Engineer: The target is a DUF3293 domain-containing protein from Gammaproteobacteria, or possibly one domain of it: MIKIDASLWLAYQSVKFAFEKPVNWPFYCIITAWNPESIRLSDDENCVNNQRLQQCLIDYDWVKVRVGDAHFHWFEESFAVVMPLSEARKLAQRFAQNAIYFVQDGDLYLCSCVDESELHLGPMGKQ

The starting design is an 85-residue minibinder: VEPELDQIALSLDLLAAHRENPGDPDAYVRRLVERNYRAAGIDLTDAELDRIAERARDAVESMAPAIDAGDEGGFFMVLFQYIHQ

Computed backbone of the complex, before any changes:
């Protein structure tokens, strides 16, 4: 049984988001196909994985978003997508992701893809 | 269940050592990796230690400009992803 490393789970709690365009949706998820299992891949491999994820989003409203540290020295290119949390979690699992984010009415949640752990992180943008 | 490396502690040790010896990761990386794994009850072979230390060294070098600028917030994730590749 795979569990998210406890330190990695903590690091997921302090990310910043840089949206390509502002969003005003009442709810959405943030998902990526970069670095499956938190294993570093090349830029080209990550690009291919995100192209595959993007193809799954063709019928959804989505915006590109960068998820990373305060100055994005580490980051992952991601998608903010209007999709139910349960559907987004299953999609992220197809791309071997450990966790995703869920935003509802301006509140941010960190959601595990490997167990049922969910954590309320507070207002979006206060990380 | 296997003992688990405290990767936050390792990242903090490496950051502190980098600040004291910028540009000389070979002076500290291998010893700090070994110390942290041993503290977790994990005895690495020399070959395992060499591999992990090389990856940790690469993570420090990759982030050195950011660390030197005071922007070390991404270092834990970079270190994690390099060690586990």
């Amino acid at each position: 049984m795979i569990k998210i490393d406890a330190s990695l789970w903590l690091a997921y709690q302090s990310v910043k988001f840089a949206f390509e365009k502002p969003v005003n949706w009442p709810f959405y998820c943030i998902i990526t196909a970069w670095n499956p299992e938190s294993i570093r891949l090349s830029d080209d491999e990550n690009c291919v994985n995100n192209q595959r994820l993007q193809q799954c989003l063709i019928d959804y409203d989505w915006v590109k978003v960068r998820v990373g540290d305060a100055h994005f020295h580490w980051f992952e290119e991601s998608f903010a997508v209007v999709m139910p949390l349960s559907e987004a979690r299953k999609l992220a699992q197809r791309f071997a992701q450990n966790a995703i984010y869920f935003v509802q009415d301006g509140d941010l949640y960190l959601c595990s893809c490997v167990d049922e752990s969910e954590l309320h992180l507070g207002p979006m943008g206060k990380q | 269940v296997e003992p688990e490396l405290d990767q936050i502690a390792l990242s903090l040790d490496l950051l502190a050592a980098h600040r004291e010896n910028p540009g000389d990761p070979d002076a500290y990386v291998r010893r700090l990796v070994e110390r942290n794994y041993r503290a977790a009850g994990i005895d690495l072979t020399d070959a395992e230690l060499d591999r992990i230390a090389e990856r940790a060294r690469d993570a420090v070098e990759s982030m050195a400009p950011a660390i030197d600028a005071g922007d070390e917030g991404g270092f834990f994730m970079v270190l994690f992803q390099y060690i586990h590749q």

What does the site look like?

Analyst: The structures and binding effects here are all predictions, and none is measured. The target offers a helix carrying S7, L8, L10, A11 and Y12, strand residues W74 and E76, and loops bearing D5, S38, R40 and H73. The binder's fourth helix makes most of the contacts, while its first helix meets target D5 and S7 and its third lies against target H73.

Engineer: With the start as the running best, what does the binder swap Q81->R do?

Analyst: Computed binding goes down sharply. Q81, on the fourth helix, rests against target R40 and hydrogen-bonds to target W74 and E76. The arginine design has no reliable pose, so crowding and repulsion by R40 are only inferences.

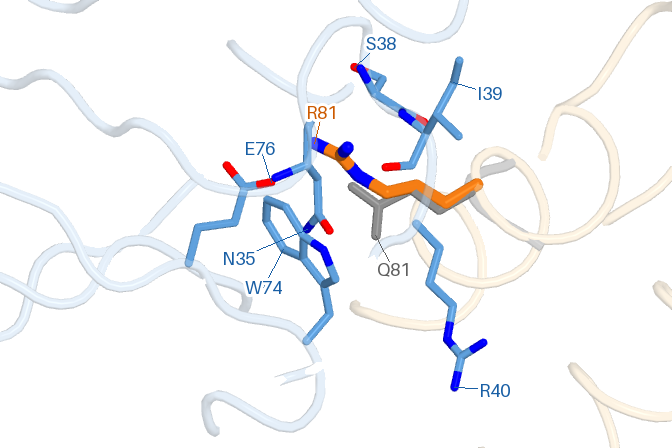
Q81->R laid onto the earlier pose, with the old side chain gray, the new one orange and target residues, including R40, W74 and E76, blue. Dashes in these pictures mark polar contacts in a single prediction; only those that persist from model to model count as bonds in the text.

Engineer: And Q81->I?

Analyst: Computed binding goes down, though less steeply. This design cannot be placed with confidence either, but isoleucine has no polar group to reproduce glutamine's side-chain hydrogen bonds.

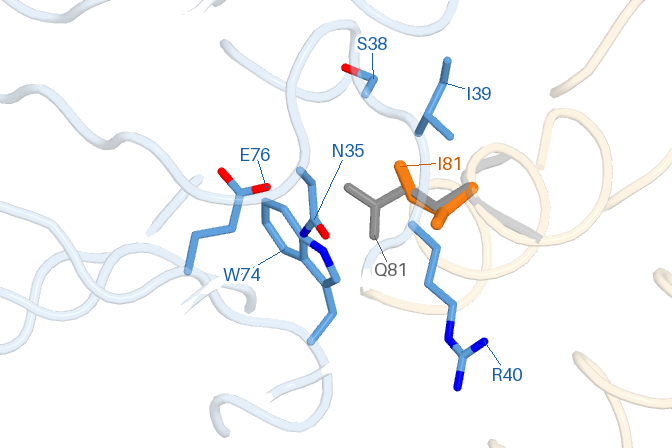
Q81->I overlaid on the earlier pose, beside target R40, W74 and E76.

Engineer: What about G74->R?

Analyst: It sends computed binding far down. Binder G74, on the fourth helix, only grazes target D69 and W74. No dependable pose emerges for arginine; there may be too little room for a long side chain.

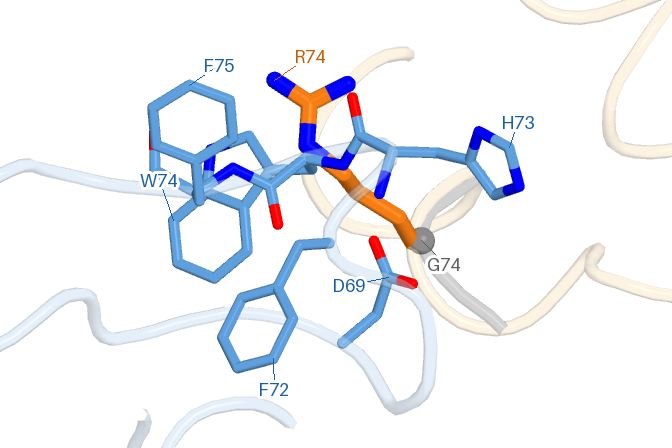
G74->R superimposed on the earlier pose, near target D69, H73 and W74.

Engineer: How does S62->R fare?

Analyst: Computed binding goes up, and this becomes the running best. The serine, on the third helix, has no lasting target contact, whereas arginine hydrogen-bonds to the backbone of target H73. That bond plausibly outweighs the like charge of target R40 nearby. Elsewhere, binder M77 trades target Y12 for A11, and binder Q7 loses its hydrogen bond to target D5.

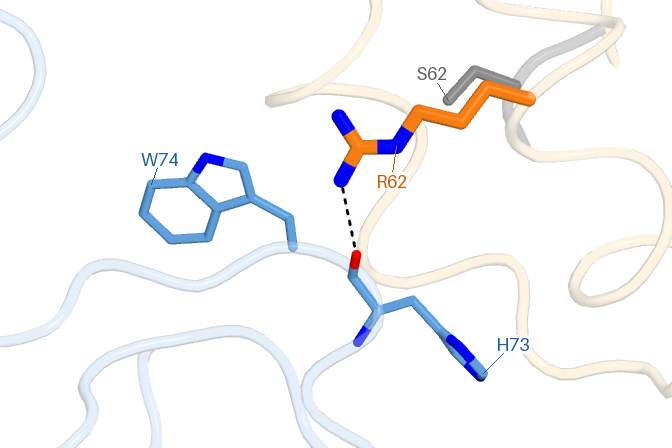
S62->R with target H73 and W74.

Engineer: With R62 in place, what comes of I8->L?

Analyst: Computed binding drops steeply. Binder I8, on the first helix, sits against target S7 and L10, and the leucine design has no trustworthy pose. The two side chains differ only in branching, and the contacts do not explain so large an effect.

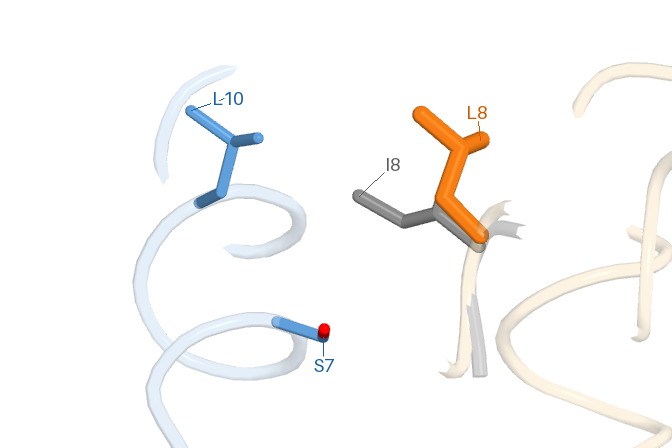
I8->L laid onto the earlier pose, next to target S7 and L10.

Engineer: What does F80->H do?

Analyst: It raises computed binding, so H80 joins R62 in the running best. Both rings, on the fourth helix, touch target D5, L8 and S38, and a smaller, polar ring may better suit that partly polar patch. Binder Q7 regains its bond to target D5, binder I8 reaches target A6, and binder M63 reaches target W74, while binder D71 lets go of target H71 and H73.

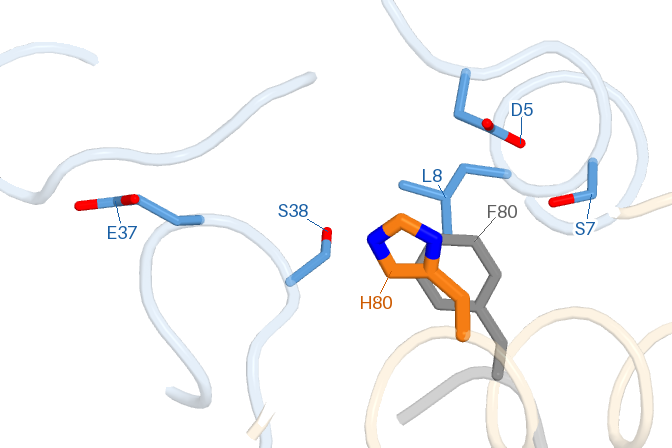
F80->H among target D5, L8 and S38.

Engineer: And Y82->R?

Analyst: Computed binding goes down a long way. Y82, on the fourth helix, lies against target R40. Arginine keeps that contact but puts a positive charge beside another, where an aromatic ring is probably the better partner. Binder I8, M63 and P65 also lose contacts, though binder D71 and F76 gain some.

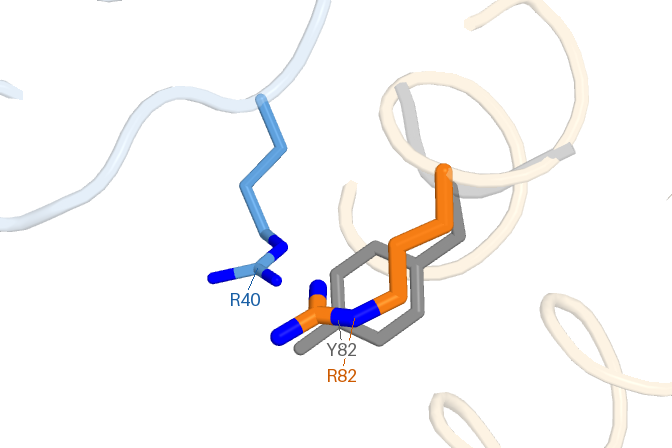
Y82->R beside target R40.

Engineer: What happens with M77->W?

Analyst: Computed binding falls sharply. M77, on the fourth helix, nestles among target L8, A11, Y12 and W74. The tryptophan design's pose is uncertain, but a pocket that accepts flexible methionine may not hold a rigid double ring.

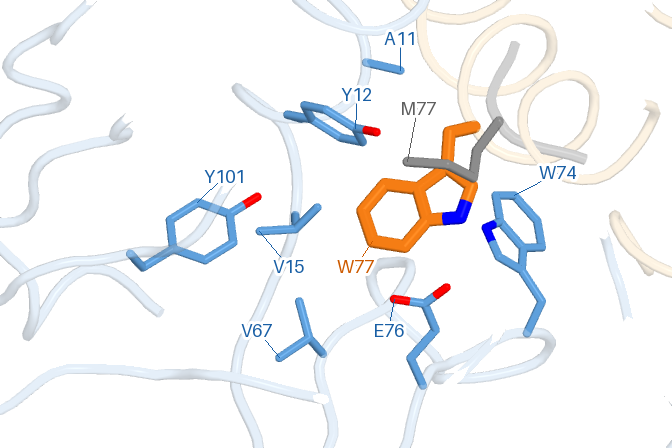
M77->W with target A11, Y12, W74 and E76.

Engineer: How about I8->V together with Q81->G?

Analyst: The pair takes computed binding far down. Valine keeps isoleucine's contacts with target A6 and S7. Glycine keeps a backbone hydrogen bond with target R40, but loses glutamine's packing against target N35, S38 and R40 and its bonds to W74 and E76. Binder Q7, D71 and Q85 shed contacts too. This suggests the glycine is costly, though neither swap is isolated.

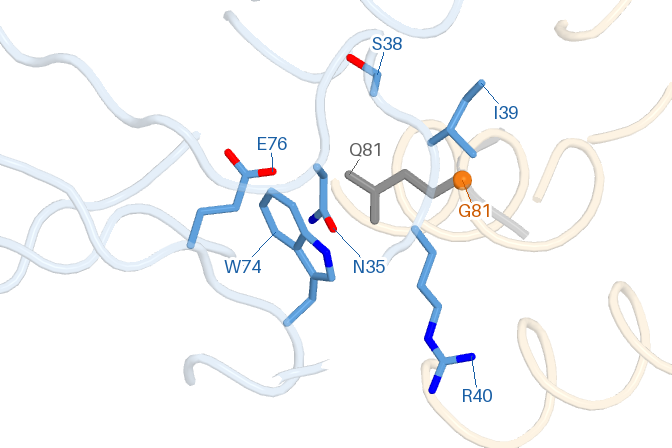
Q81->G with target N35, S38, R40, W74 and E76.

Engineer: What does E4->T do?

Analyst: Computed binding goes down heavily. E4 sits in the binder's opening loop with no stable target contact in the running best, and the threonine design cannot be placed reliably. The contacts offer no explanation.

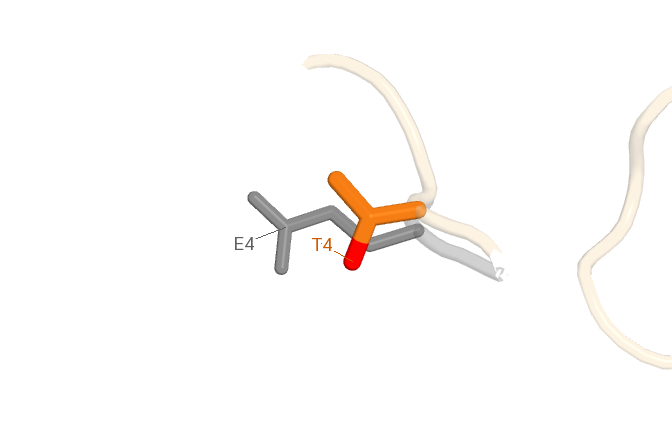
E4->T overlaid on the earlier pose, with no target residue close enough to draw.

Engineer: And H80->F with Q81->A?

Analyst: Together they lower computed binding greatly, and no convincing pose remains. Position 80, facing target D5, L8 and S38, reverts to the less favored ring, while alanine lacks the amide that bonds to target W74 and E76. Both swaps could contribute.

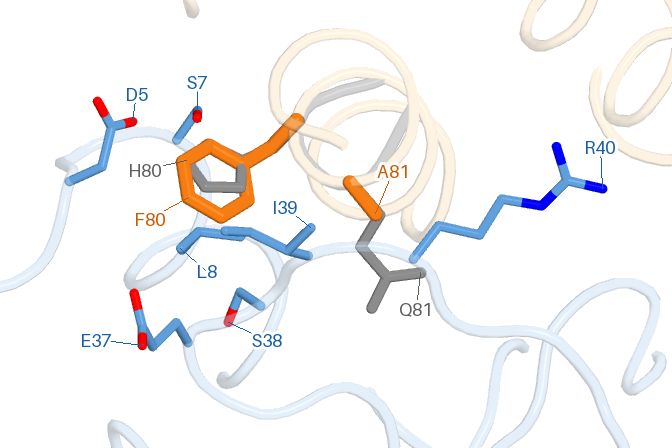
H80->F and Q81->A laid onto the earlier pose, near target D5, L8, S38 and R40.

Engineer: What about F76->I plus H84->Y?

Analyst: Computed binding goes far down. On the fourth helix, binder F76 leans on target L10, and H84 just brushes target I39. Isoleucine may cover the target helix less well than a flat ring, but the new pose is unreliable and the swaps cannot be separated here.

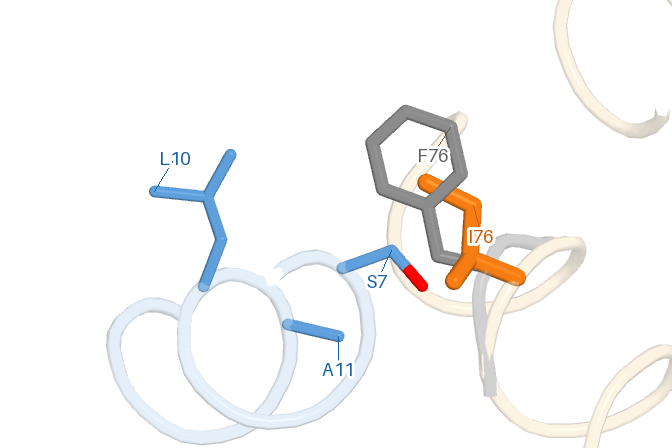
F76->I beside target S7, L10 and A11.

Engineer: How do E4->T and I8->L fare together?

Analyst: Computed binding goes up, and the running best now carries T4, L8, R62 and H80. Threonine, like glutamate, makes no steady contact. Binder position 8 shifts from target A6 and S7 to S7 and L10, a reasonable hydrophobic partner, while binder Q7 loses its bond to target D5. Each swap alone sharply lowers computed binding, although the lone leucine is in a design without H80. The contacts do not explain the reversal.

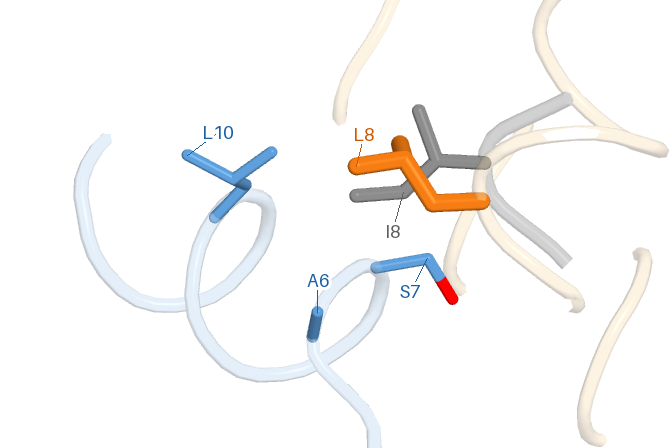
I8->L with target A6, S7 and L10.

Engineer: From there, what about H80->Y with Q81->Y?

Analyst: Computed binding goes down. Y80 still touches target D5 and L8, but loses histidine's contact with target S38, which by now includes a hydrogen bond to its backbone. Y81 adds packing against target I39 and W74 and keeps the bond to E76, yet loses those to W74 and the R40 backbone. Binder M63 also leaves target W74. Extra bulk seems not to repay the lost bonds, though neither swap can be singled out.

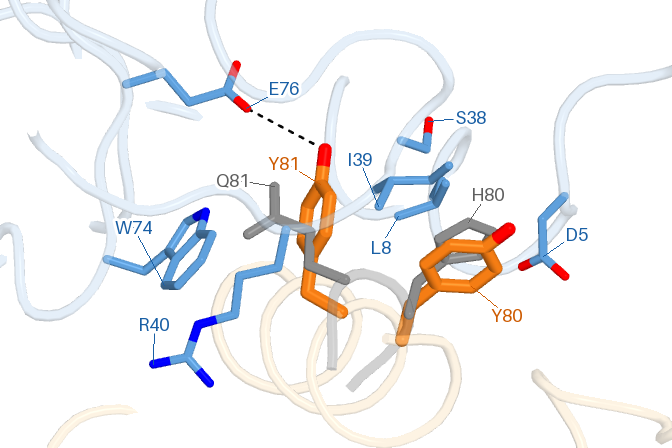
H80->Y and Q81->Y among target D5, S38, R40, W74 and E76.

Engineer: What does H84->L do?

Analyst: It brings computed binding down steeply. Histidine skims target I39, while leucine has no persistent contact. Binder L8 loses target L10, binder A66 loses target H73, and binder H80 loses its bond to target S38, so the cost may be indirect.

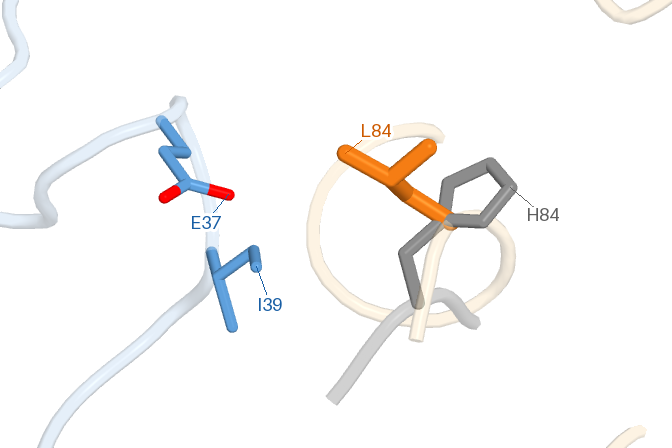
H84->L near target E37 and I39.

Engineer: And H84->Y alone?

Analyst: Computed binding again falls a long way. Tyrosine touches target I39 as lightly as histidine does, and binder H80 loses contact with target D5. H84 may help position its helical neighbor H80, but these changes hardly explain the size of the fall.

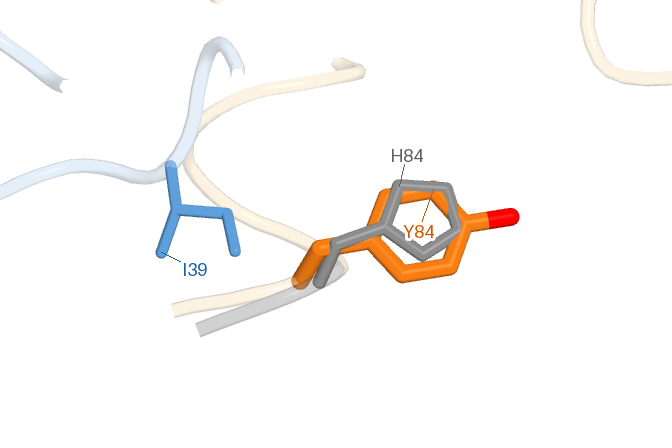
H84->Y next to target I39.

Engineer: How does the binder swap L8->F fare?

Analyst: Computed binding goes down sharply. Phenylalanine keeps leucine's contacts with target S7 and L10, but binder M77 loses the target's own L8. The larger ring may disturb how the binder sits on the target helix.

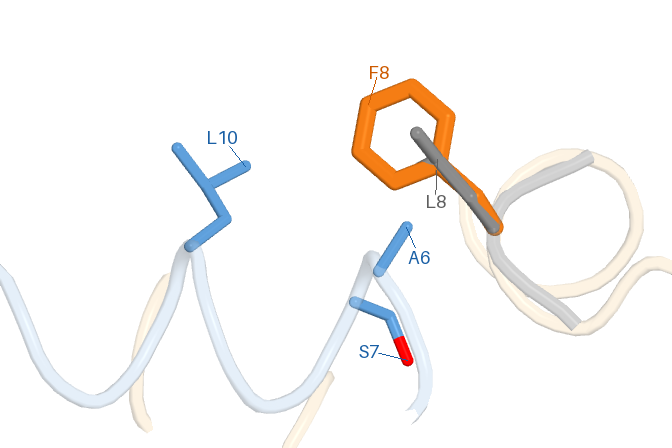
Binder L8->F with target A6, S7 and L10.

Engineer: What about Y82->F?

Analyst: That lowers computed binding. The ring still lies on target R40, but binder A66 loses target H73, and binder R62 comes close to the like charge of R40. Since arginine here costs more, in an earlier design, the ring probably does part of the job and the hydroxyl adds something.

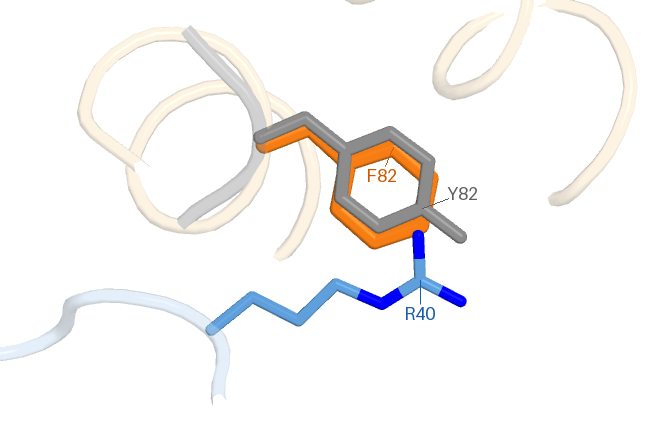
Y82->F beside target R40.

Engineer: And A66->Q?

Analyst: Computed binding goes down by a large margin. A66, on the third helix, touches target H73, and glutamine keeps that contact and adds a hydrogen bond. Binder Q81 gains packing against target W74, but binder M63, P65 and D71 lose theirs against target W74, H73 and D69, respectively. The longer side chain may displace its neighbors.

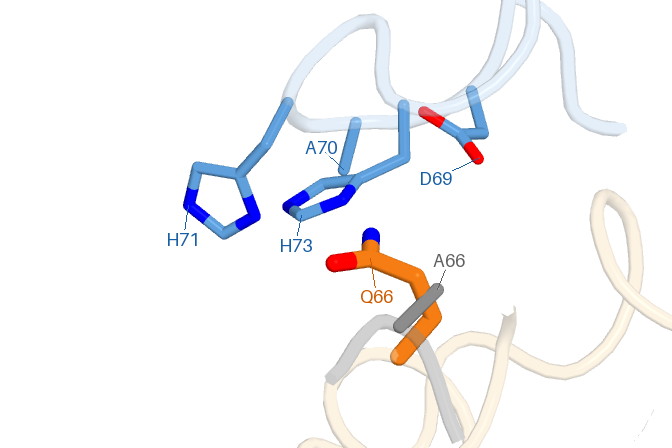
A66->Q with target D69, A70, H71 and H73.

Engineer: Which design ranks highest overall?

Analyst: The one carrying E4->T, I8->L, S62->R and F80->H. Its computed binding is far above the start's, and its predicted interface is confident. The sequence is: VEPTLDQLALSLDLLAAHRENPGDPDAYVRRLVERNYRAAGIDLTDAELDRIAERARDAVERMAPAIDAGDEGGFFMVLHQYIHQ

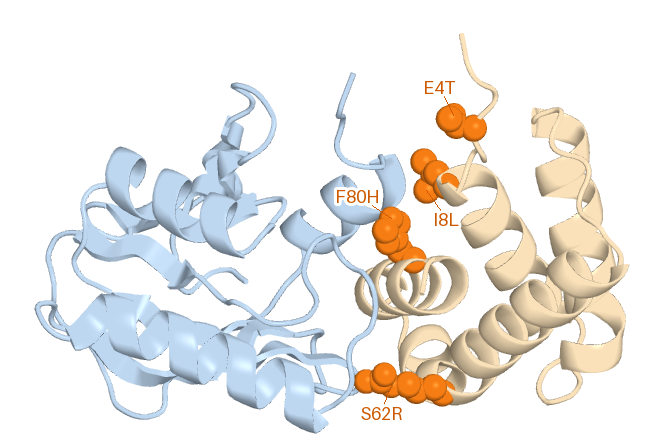
The whole final complex, with the target pale blue, the binder pale orange and side chains that differ from the start as orange spheres.

Engineer: So what does this target want from a binder?

Analyst: The predictions favor a fourth helix that combines snug packing with well-placed polar groups. Flexible binder M77 fits among target L8, A11, Y12 and W74, flanked by hydrophobic binder F76 and V78. Binder H80 bonds to the backbone of target S38, binder Q81 bonds to target W74 and E76, and aromatic binder Y82 covers target R40. Histidine is preferred at binder position 84 despite its faint contact.

Around that core, they favor binder R62 reaching the backbone of target H73, with binder M63, P65 and a small A66 against that histidine. On the first helix, leucine at position 8 is favored in the design that also has T4 and H80. They argue against replacing binder Q81, putting a positive charge at position 82, or adding bulk at binder positions 8, 66, 74 and 77.